Mutating a minibinder against a Bacillota thiol peroxidase

The target is thiol peroxidase from Bacillota.

Target sequence: MKVTFQGAPLTLEGTQVKVGDTAPNFTAVGNDLNPVSLNDTKGKRVFLSVPSIDTPVCDMEVRKFNTEASKLSNVEVYTISMDLPFAQARWCGAAGIENVKTVSDYKDREFGKNYGVYINELGLLSRAVFVVDENNKVVYVEYLQEITEEPNYEAVLNALK

Starting binder: GREEERERMLAKFLSDDEEEVREALDYVLENESYRIFQIFLTEHPERYDEIADKVVRLWQERR

Structure prediction before any mutation:
Amino acid sequence: MKVTFQGAPLTLEGTQVKVGDTAPNFTAVGNDLNPVSLNDTKGKRVFLSVPSIDTPVCDMEVRKFNTEASKLSNVEVYTISMDLPFAQARWCGAAGIENVKTVSDYKDREFGKNYGVYINELGLLSRAVFVVDENNKVVYVEYLQEITEEPNYEAVLNALK
Amino acid sequence: GREEERERMLAKFLSDDEEEVREALDYVLENESYRIFQIFLTEHPERYDEIADKVVRLWQERR
Repeated sequence: MKVTFQGAPLTLEGTQVKVGDTAPNFTAVGNDLNPVSLNDTKGKRVFLSVPSIDTPVCDMEVRKFNTEASKLSNVEVYTISMDLPFAQARWCGAAGIENVKTVSDYKDREFGKNYGVYINELGLLSRAVFVVDENNKVVYVEYLQEITEEPNYEAVLNALK
Repeated sequence: GREEERERMLAKFLSDDEEEVREALDYVLENESYRIFQIFLTEHPERYDEIADKVVRLWQERR
């Protein structure tokens, strides 16, 4: 799959998911350095794949979902990036983020591989959004063709209803 | 300026000397210079696994 960074072409590695799939498993690293896998997540889950939490678009995206997640019951929001766990923890603390969890794919790249978002040229994850229902079925998928653009927030929120 | 500082920090993260890696980590944490880690990801992907695990361990030891 091909995406762009400010128009420059990039190649996604791994297997892209589609609506109706069983959510692929993954194990990432939480801010406390404990593993976080798909089975550790509950309810409806939003997985936000981002290139880095320390960019304006990622900041806007996470803050939007931080607010919206506080309004919903039985919804968990995870931001996944290649940022190291300590960088994610510092960012969350500084930004006052309480309702979106950050997990790092740095160690084994399982999320990047299994959700088809790993950018081979950069060693980063592309921007994408996945919604997984209570039965681990994928009910929303958005791969951003230009990774600097924001996802369709309304569509994601509608998938959570 | 920032480019010269970036090159110094990258060199320290790539060092076999853990005290240099620790100094670079301390610098990043004290100055909130998280962009240095994005640079690691994009410029040294072949060394990332080696360096990332070391930096995470050293960060955990500070706590």

Every structure and outcome here comes from computational prediction, and none has been measured.

1. Leu29Ser/Tyr34Thr/Val55Trp/Trp59Val leaves the binder weaker in prediction than the starting design, which stays as the baseline, meaning the best design so far. The mutations shrink side chains in binder helices 2, 3 and 4 while adding a bulky ring at position 55. Neither design settles into a reliable position on the target, so contacts cannot explain the loss.

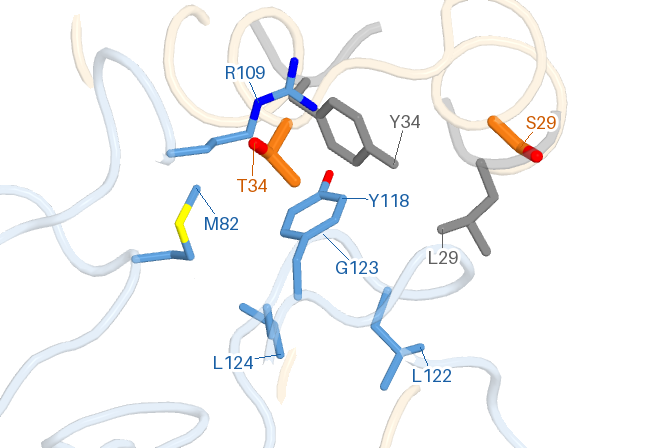
Tyr34Thr and Leu29Ser, with the old binder laid onto the new pose near target Met82, Arg109 and Leu122; old side chains are gray, new ones orange and target residues blue. Throughout, dashed lines are the polar contacts of just the one model drawn; a bond that most other predictions lack is treated as absent in the text.

2. The Trp59Phe variant is set against the baseline, and its predicted binding is about the same. The smaller aromatic ring, in helix 4, rests against target Phe86, a chemically reasonable pairing. The baseline is too uncertainly placed to show what the tryptophan does there, and the mutation is not kept.

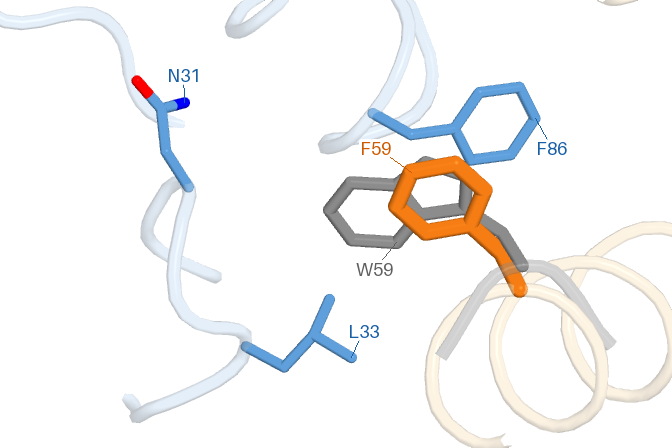
Trp59Phe beside target Asn31, Leu33 and Phe86.

3. Gln38Trp/Ala52Tyr gets flagged as probably looser than the baseline in the model. Both mutations introduce large aromatics, in helices 3 and 4 respectively. Such rings can bury a lot of surface when there is a pocket to receive them, but no dependable binding mode appears, and the pair is dropped.

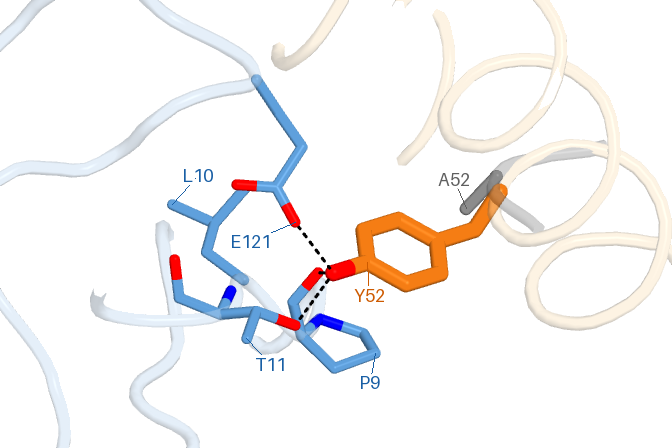
Ala52Tyr, with the old binder laid onto the new pose near target Pro9, Leu10, Thr11 and Glu121.

4. Leu29Glu/Ala52Phe/Asp53Lys/Trp59Phe versus the baseline: predicted worse. This adds an acid to helix 2, while helix 4 gets a new ring, a charge reversal and a smaller aromatic. Trp59Phe is neutral alone, which suggests the cost lies with the other mutations or the combination. The placement is too uncertain to say more.

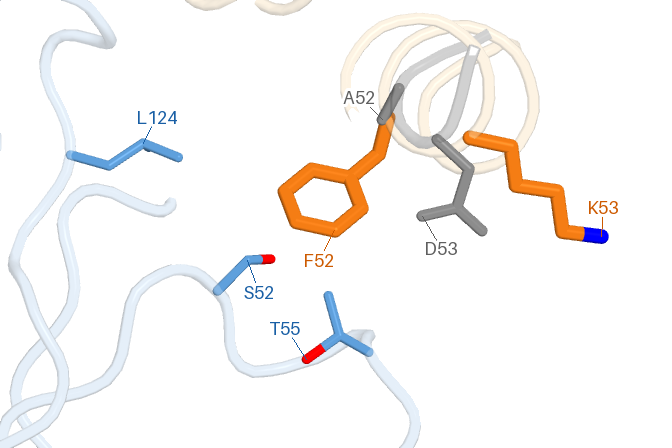
Ala52Phe and Asp53Lys, with the old binder overlaid on the new pose near target Ser52, Thr55 and Leu124.

5. Leu25Arg/Tyr34Asp/Tyr48Ile/Trp59Val is expected to make a weaker binder. Charges replace a leucine in helix 2 and a tyrosine in helix 3, and helix 4 trades aromatics for beta-branched residues, which generally suit helices less well. With no trustworthy pose, the cause remains open.

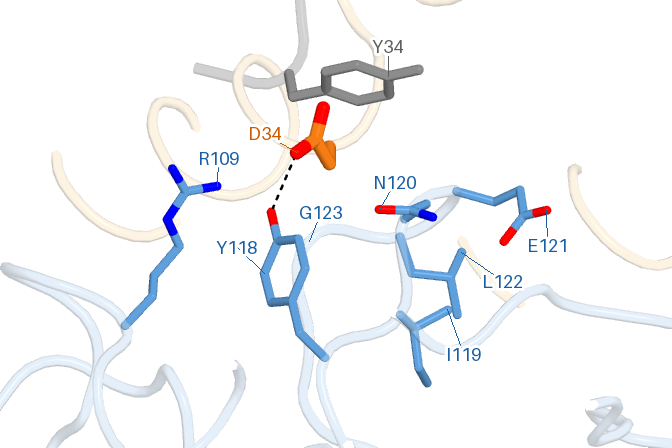
Tyr34Asp, with the old binder laid onto the new pose near target Arg109 and Tyr118 through Gly123.

6. Compared with the baseline, Phe37Tyr/Tyr48Leu/Ala52Ile/Val56Tyr shows inferior computed binding. Position 37 in helix 3 gains a hydroxyl, and in helix 4 positions 52 and 56 grow while 48 loses its ring. The model cannot place this variant with confidence, so no particular contact can be blamed.

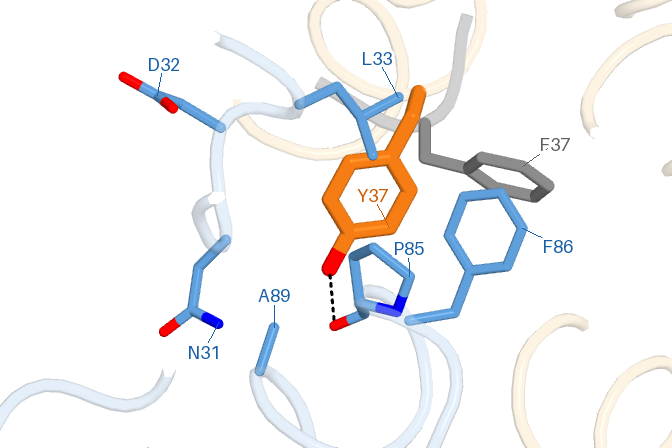
Phe37Tyr, with the old binder overlaid on the new pose near target Leu33, Pro85, Phe86 and Ala89.

7. The call on Leu41Thr: probably indistinguishable from the baseline in predicted binding. A helix 3 leucine becomes smaller and more polar, and the docking is as unsettled as before. A tie between poorly placed designs says little about what a position needs. Leu41 stays.

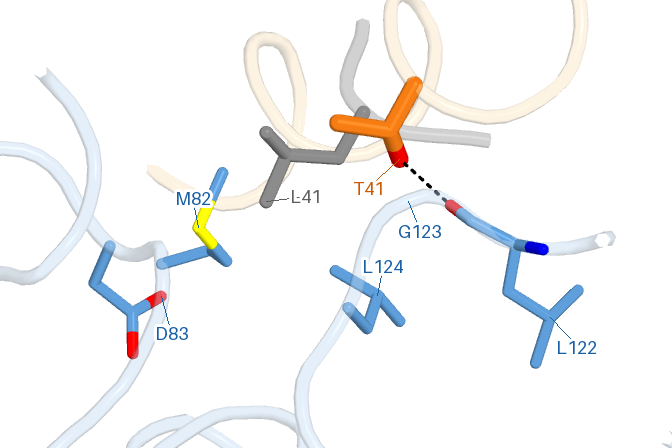
Leu41Thr near target Met82, Asp83 and Leu122 through Leu124.

8. For Val28Ile/Tyr34Phe/Tyr48Pro/Gln60Glu against the baseline, the prediction reads worse. The changes at 28 and 34 are conservative, while helix 4 receives an acid and a proline. Proline lacks the backbone NH used in helical hydrogen bonding and could disturb the fold, but there is no reliable complex to support that explanation.

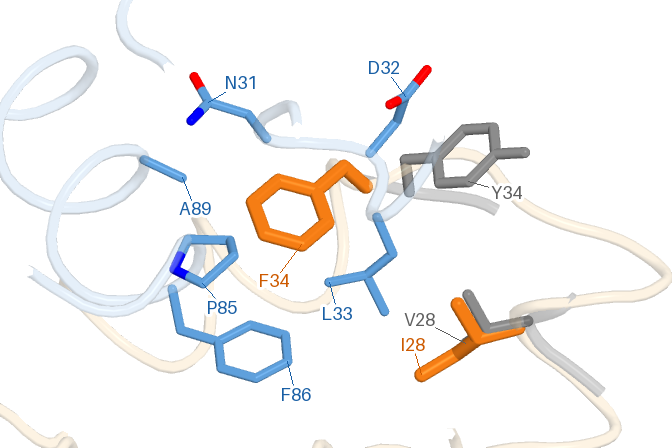
Tyr34Phe and Val28Ile, with the old binder laid onto the new pose near target Leu33, Pro85 and Phe86.

9. Leu29Asp/Tyr34Lys leaves the binder with weaker modelled binding. Large uncharged side chains in helices 2 and 3 give way to charged ones, which are costly to bury without partners. No convincing pose shows whether that is the trouble here, and the starting design remains the baseline.

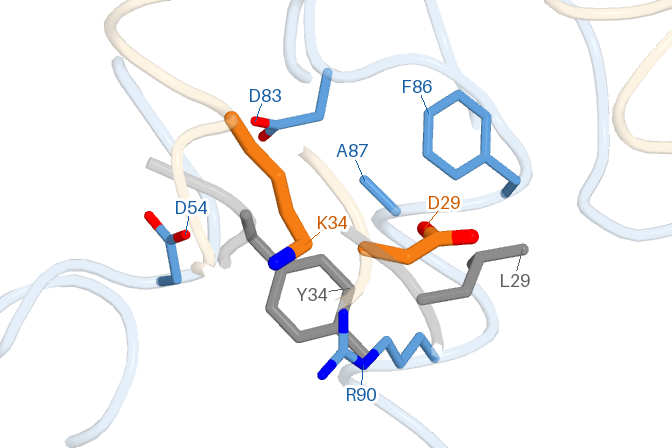
Tyr34Lys and Leu29Asp near target Asp54, Asp83, Phe86, Ala87 and Arg90.

10. Set against the baseline, Leu25Met is indistinguishable in computed binding. Methionine keeps this helix 2 position hydrophobic and similar in size, with more flexibility. The binder still has no well-defined seat on the target, and Leu25 is retained.

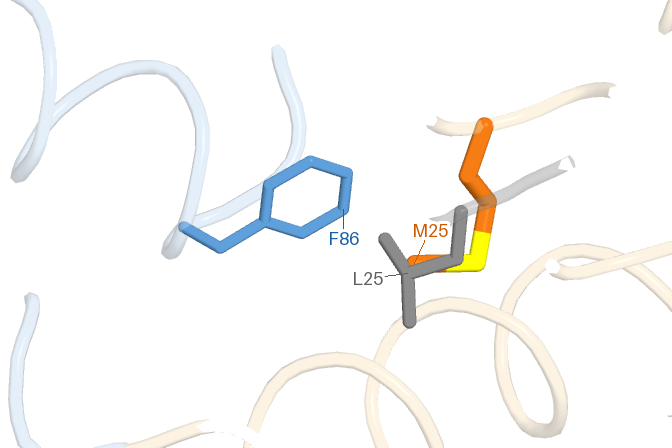
Leu25Met beside target Phe86.

11. Tyr34Asn gets flagged as probably tighter than the baseline in the model. The binder now takes a defined position, with Asn34 in helix 3 hydrogen bonding to target Asp83 and resting against target Ala87. A short, neutral amide plausibly suits this spot because it can donate a hydrogen bond to the carboxylate without needing a tyrosine's room. Thr, Asp, Phe and Lys all lack that amide, although they were tried only alongside other mutations. Asn34 is carried forward.

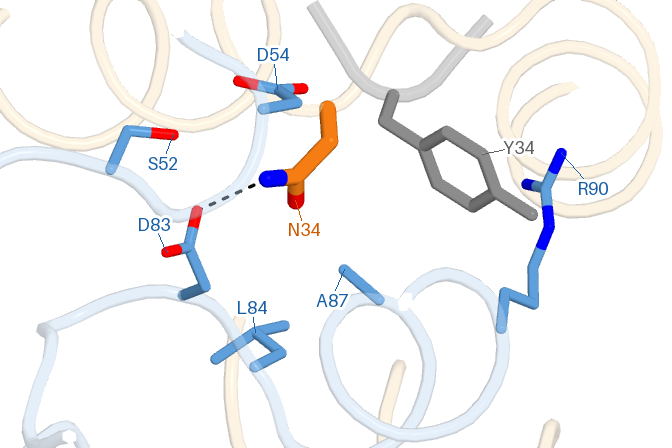
Tyr34Asn among target Ser52, Asp54, Asp83, Leu84, Ala87 and Arg90.

12. Glu30Tyr/Asn34Arg/Trp59Asn/Arg63Trp versus the new baseline: predicted far worse, and the defined pose is gone. In the baseline, binder Glu30 has no consistent partner and binder Arg63 only grazes the target. Trp59, however, covers target Leu33, Pro85, Phe86 and Ala89. Removing that hydrophobic cover along with the amide that bonds to target Asp83 is a likely cause, though the effects cannot be separated.

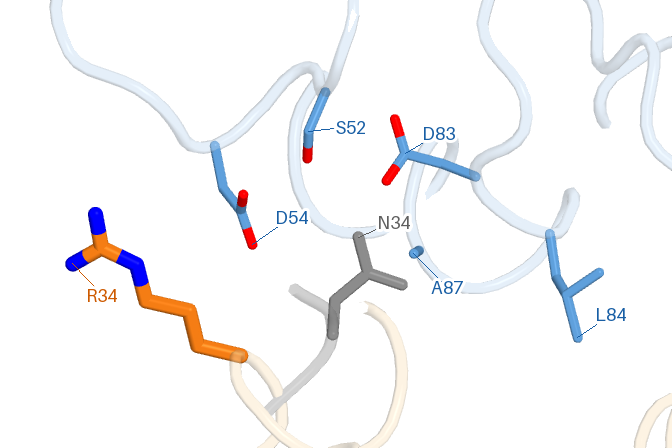
Asn34Arg, with the variant laid onto the earlier pose near target Asp54, Asp83 and Ala87.

13. Asn34His/Thr42Glu/Val56Ala/Trp59Phe is predicted to leave a far weaker binder, with no reliable placement. Histidine can donate a hydrogen bond but is bulkier than asparagine. Binder Thr42, which lies against target Leu122 and Gly123, becomes charged. Binder Val56, which contacts target Leu33, Leu84 and Tyr106, shrinks, as does nearby Trp59. Several parts of the interface may therefore suffer together.

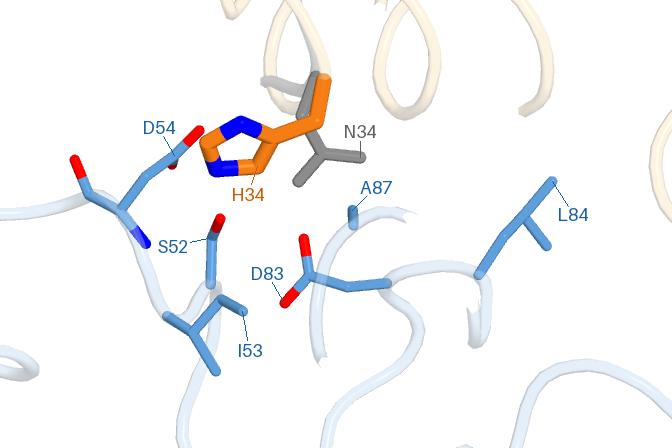
Asn34His, with the variant overlaid on the earlier pose near target Ser52, Ile53, Asp54 and Asp83.

14. The Asn34Arg/Thr42His/Tyr48Ala/Asp53Trp variant is compared with the baseline, and its computed binding is far inferior. The docking becomes uncertain again. Besides changing 34 and 42, it removes Tyr48, which leans on target Met82 and Arg109, and Asp53, which hydrogen bonds to target Tyr106 and forms a salt bridge with target Lys107. Arginine might look attractive near target Asp83, yet both sets containing Asn34Arg fare badly, hinting that fit matters more there than opposite charge.

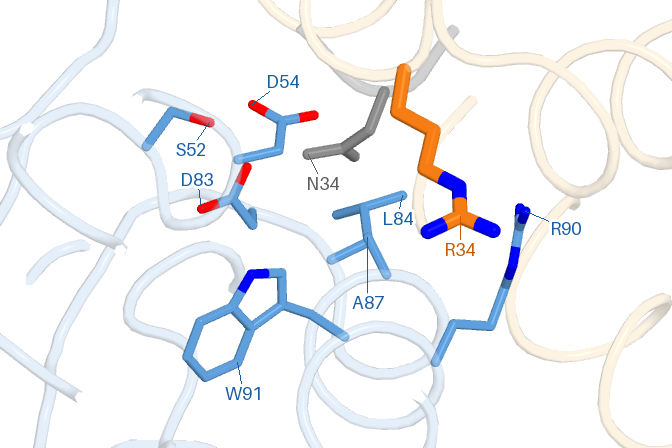
Asn34Arg, with the variant laid onto the earlier pose near target Asp54, Asp83, Arg90 and Trp91.

15. The call on Leu29Glu/Glu32Asp/Thr42Ser/Tyr48Arg: probably tighter than the baseline, as modelled. In the binder's loop, Glu32 only brushes target Arg90, whereas the shorter Asp32 forms a salt bridge with it. Arg48 trades the tyrosine's packing for hydrogen bonds to target Tyr118 and the backbone of target Asn120. Glu29 still touches target Phe86 but loses the backbone hydrogen bond to target Arg90, and Ser42 keeps target Leu122 while letting go of Gly123. Elsewhere, binder Asn34 gains a hydrogen bond to target Asp54, Ala52 meets target Leu84, and Arg63 bonds to the backbone of target Asp32, while Asp53 loses its bond to target Tyr106. Better polar pairing may explain the gain, but no single mutation can take the credit. All four are carried forward.

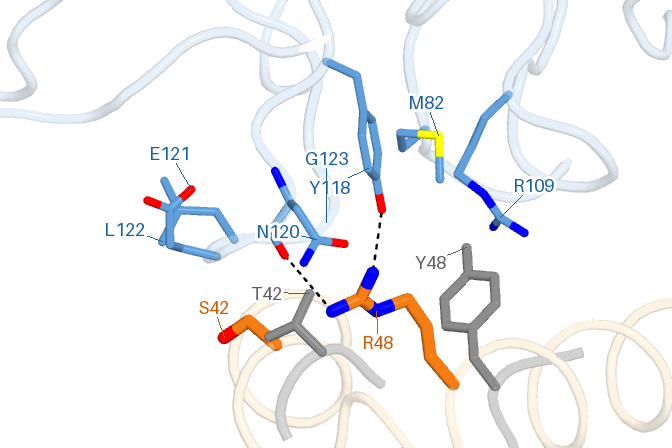
Tyr48Arg and Thr42Ser near target Met82, Arg109, Tyr118, Asn120 and Leu122.

16. For Ala11Glu/Ile36Glu against that baseline, the prediction reads better. Neither position, in helices 1 and 3 respectively, holds a steady contact with the target before or after. Binder Arg48 does gain a hydrogen bond to the backbone of target Gly123. The benefit is presumably indirect, perhaps through surface charge or a small shift of the helices, and both glutamates are kept.

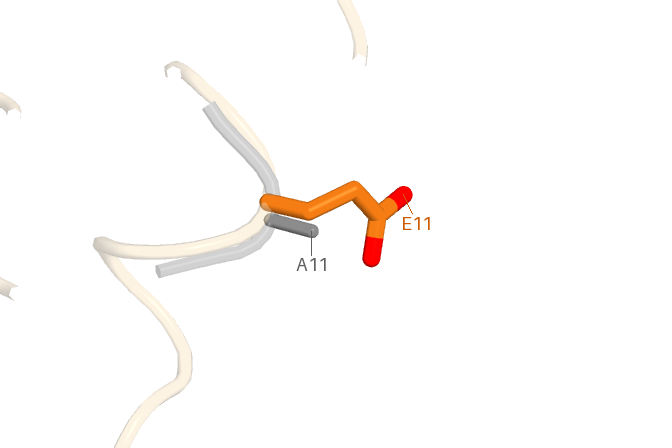
Ala11Glu, with no target residue close enough to be drawn.

17. Ser42Phe leaves the binder weaker in prediction. Where the helix 3 serine touches only target Leu122, the ring also reaches target Glu121 and Gly123, and binder Asp53 picks up a salt bridge to target Lys107. The added contacts do not explain the loss. Possibly a large hydrophobe fits this target loop less comfortably than a small hydroxyl residue such as Ser or Thr. Ser42 stays.

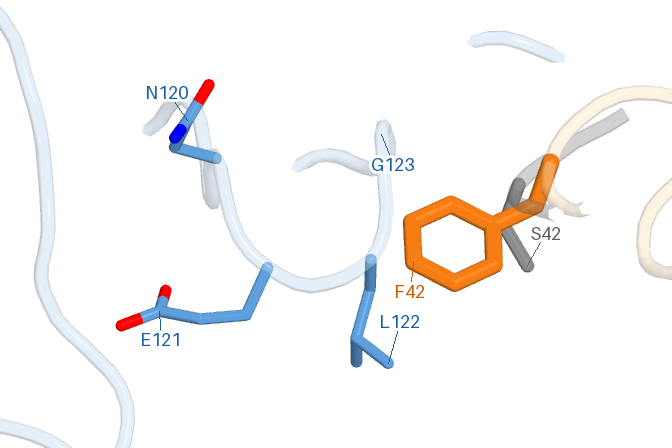
Ser42Phe beside target Asn120, Glu121, Leu122 and Gly123.

18. Set against the baseline, Ser42Asp/Ala52Val has far inferior modelled binding and can no longer be placed reliably. Binder Ala52 in helix 4 sits against target Leu84 and Tyr106, where valine may be too large. Aspartate at 42 would bring a charge next to target Leu122 and near the acidic Glu121. Either or both could be responsible.

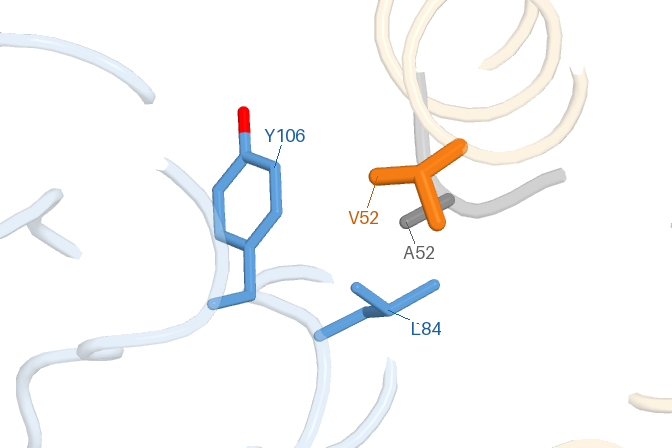
Ala52Val beside target Leu84 and Tyr106.

19. Phe37Ile/Arg63Leu gets flagged as probably far looser than the baseline in the model. Binder Phe37 spans target Leu84 and Phe86, while isoleucine reaches only Phe86. At the binder's C terminus, leucine cannot make the arginine's hydrogen bond to the backbone of target Asp32 and merely skims target Leu33. Binder Val28 and Glu29 also come away from target Phe86, and Asn34 loses its bond to target Asp54, suggesting that the pair disturbs the wider interface. Neither mutation is kept.

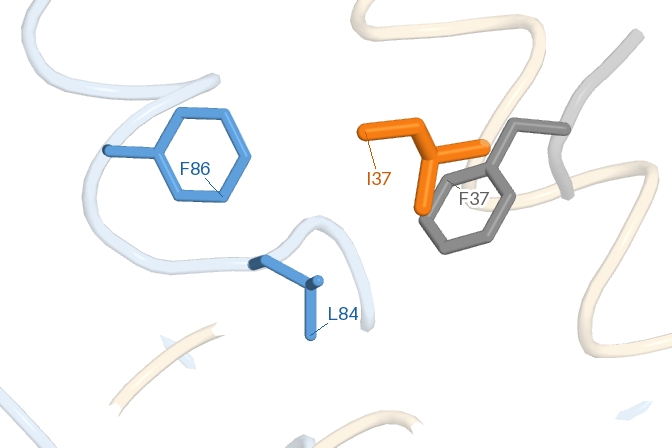
Phe37Ile beside target Leu84 and Phe86.

The best design overall is the one from round 16, carrying Ala11Glu/Leu29Glu/Glu32Asp/Tyr34Asn/Ile36Glu/Thr42Ser/Tyr48Arg. Its predicted binding is far better than the starting design's, and its interface is modelled with confidence.

Final binder: GREEERERMLEKFLSDDEEEVREALDYVEENDSNREFQIFLSEHPERRDEIADKVVRLWQERR

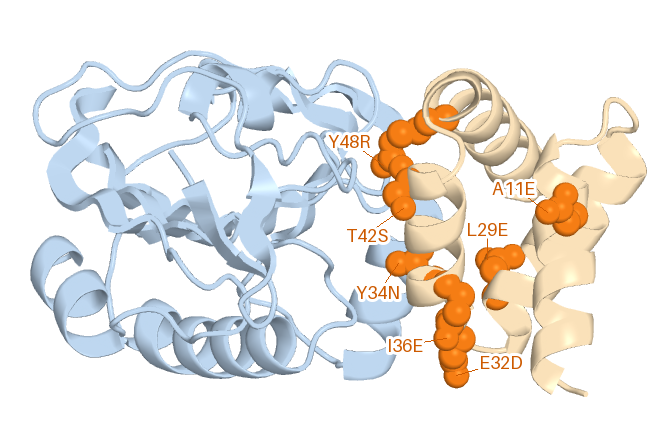
The whole final complex, with the target pale blue, the binder pale orange and side chains that differ from the start as orange spheres.

Against this target, the predictions favor a hydrophobic face fitted around target Leu33, Leu84 and Phe86. Binder Leu25, Val28, Glu29, Phe37, Val55 and Trp59 surround target Phe86, with the large aromatics at 37 and 59 bridging to its neighbors. Small side chains at binder 52 and 56 lie against target Tyr106, and binder Gln60 helps cover target Leu33.

Around that face, they favor polar groups of suitable length. The clearest case is Asn34, the only improvement isolated as a single mutation, which ends up hydrogen bonding to target Asp54 and Asp83. Binder Asp32 and Asp49 pair with target Arg90 and Arg109 respectively, and a small serine at 42 sits against target Leu122. Binder Arg48 and Arg63 bond to the target backbone at Gly123 and Asp32, although Arg48 lies close to the like charge of target Arg109. Away from the interface, glutamates at binder 11 and 36 are favored as a pair.

The predictions argue against a bulky ring at binder 42, even though it touches more of the target. On the less direct evidence of combined mutations, they also disfavor replacing Asn34, enlarging Ala52, putting an acid at 42, or giving up the aromatic rings at 37 and 59.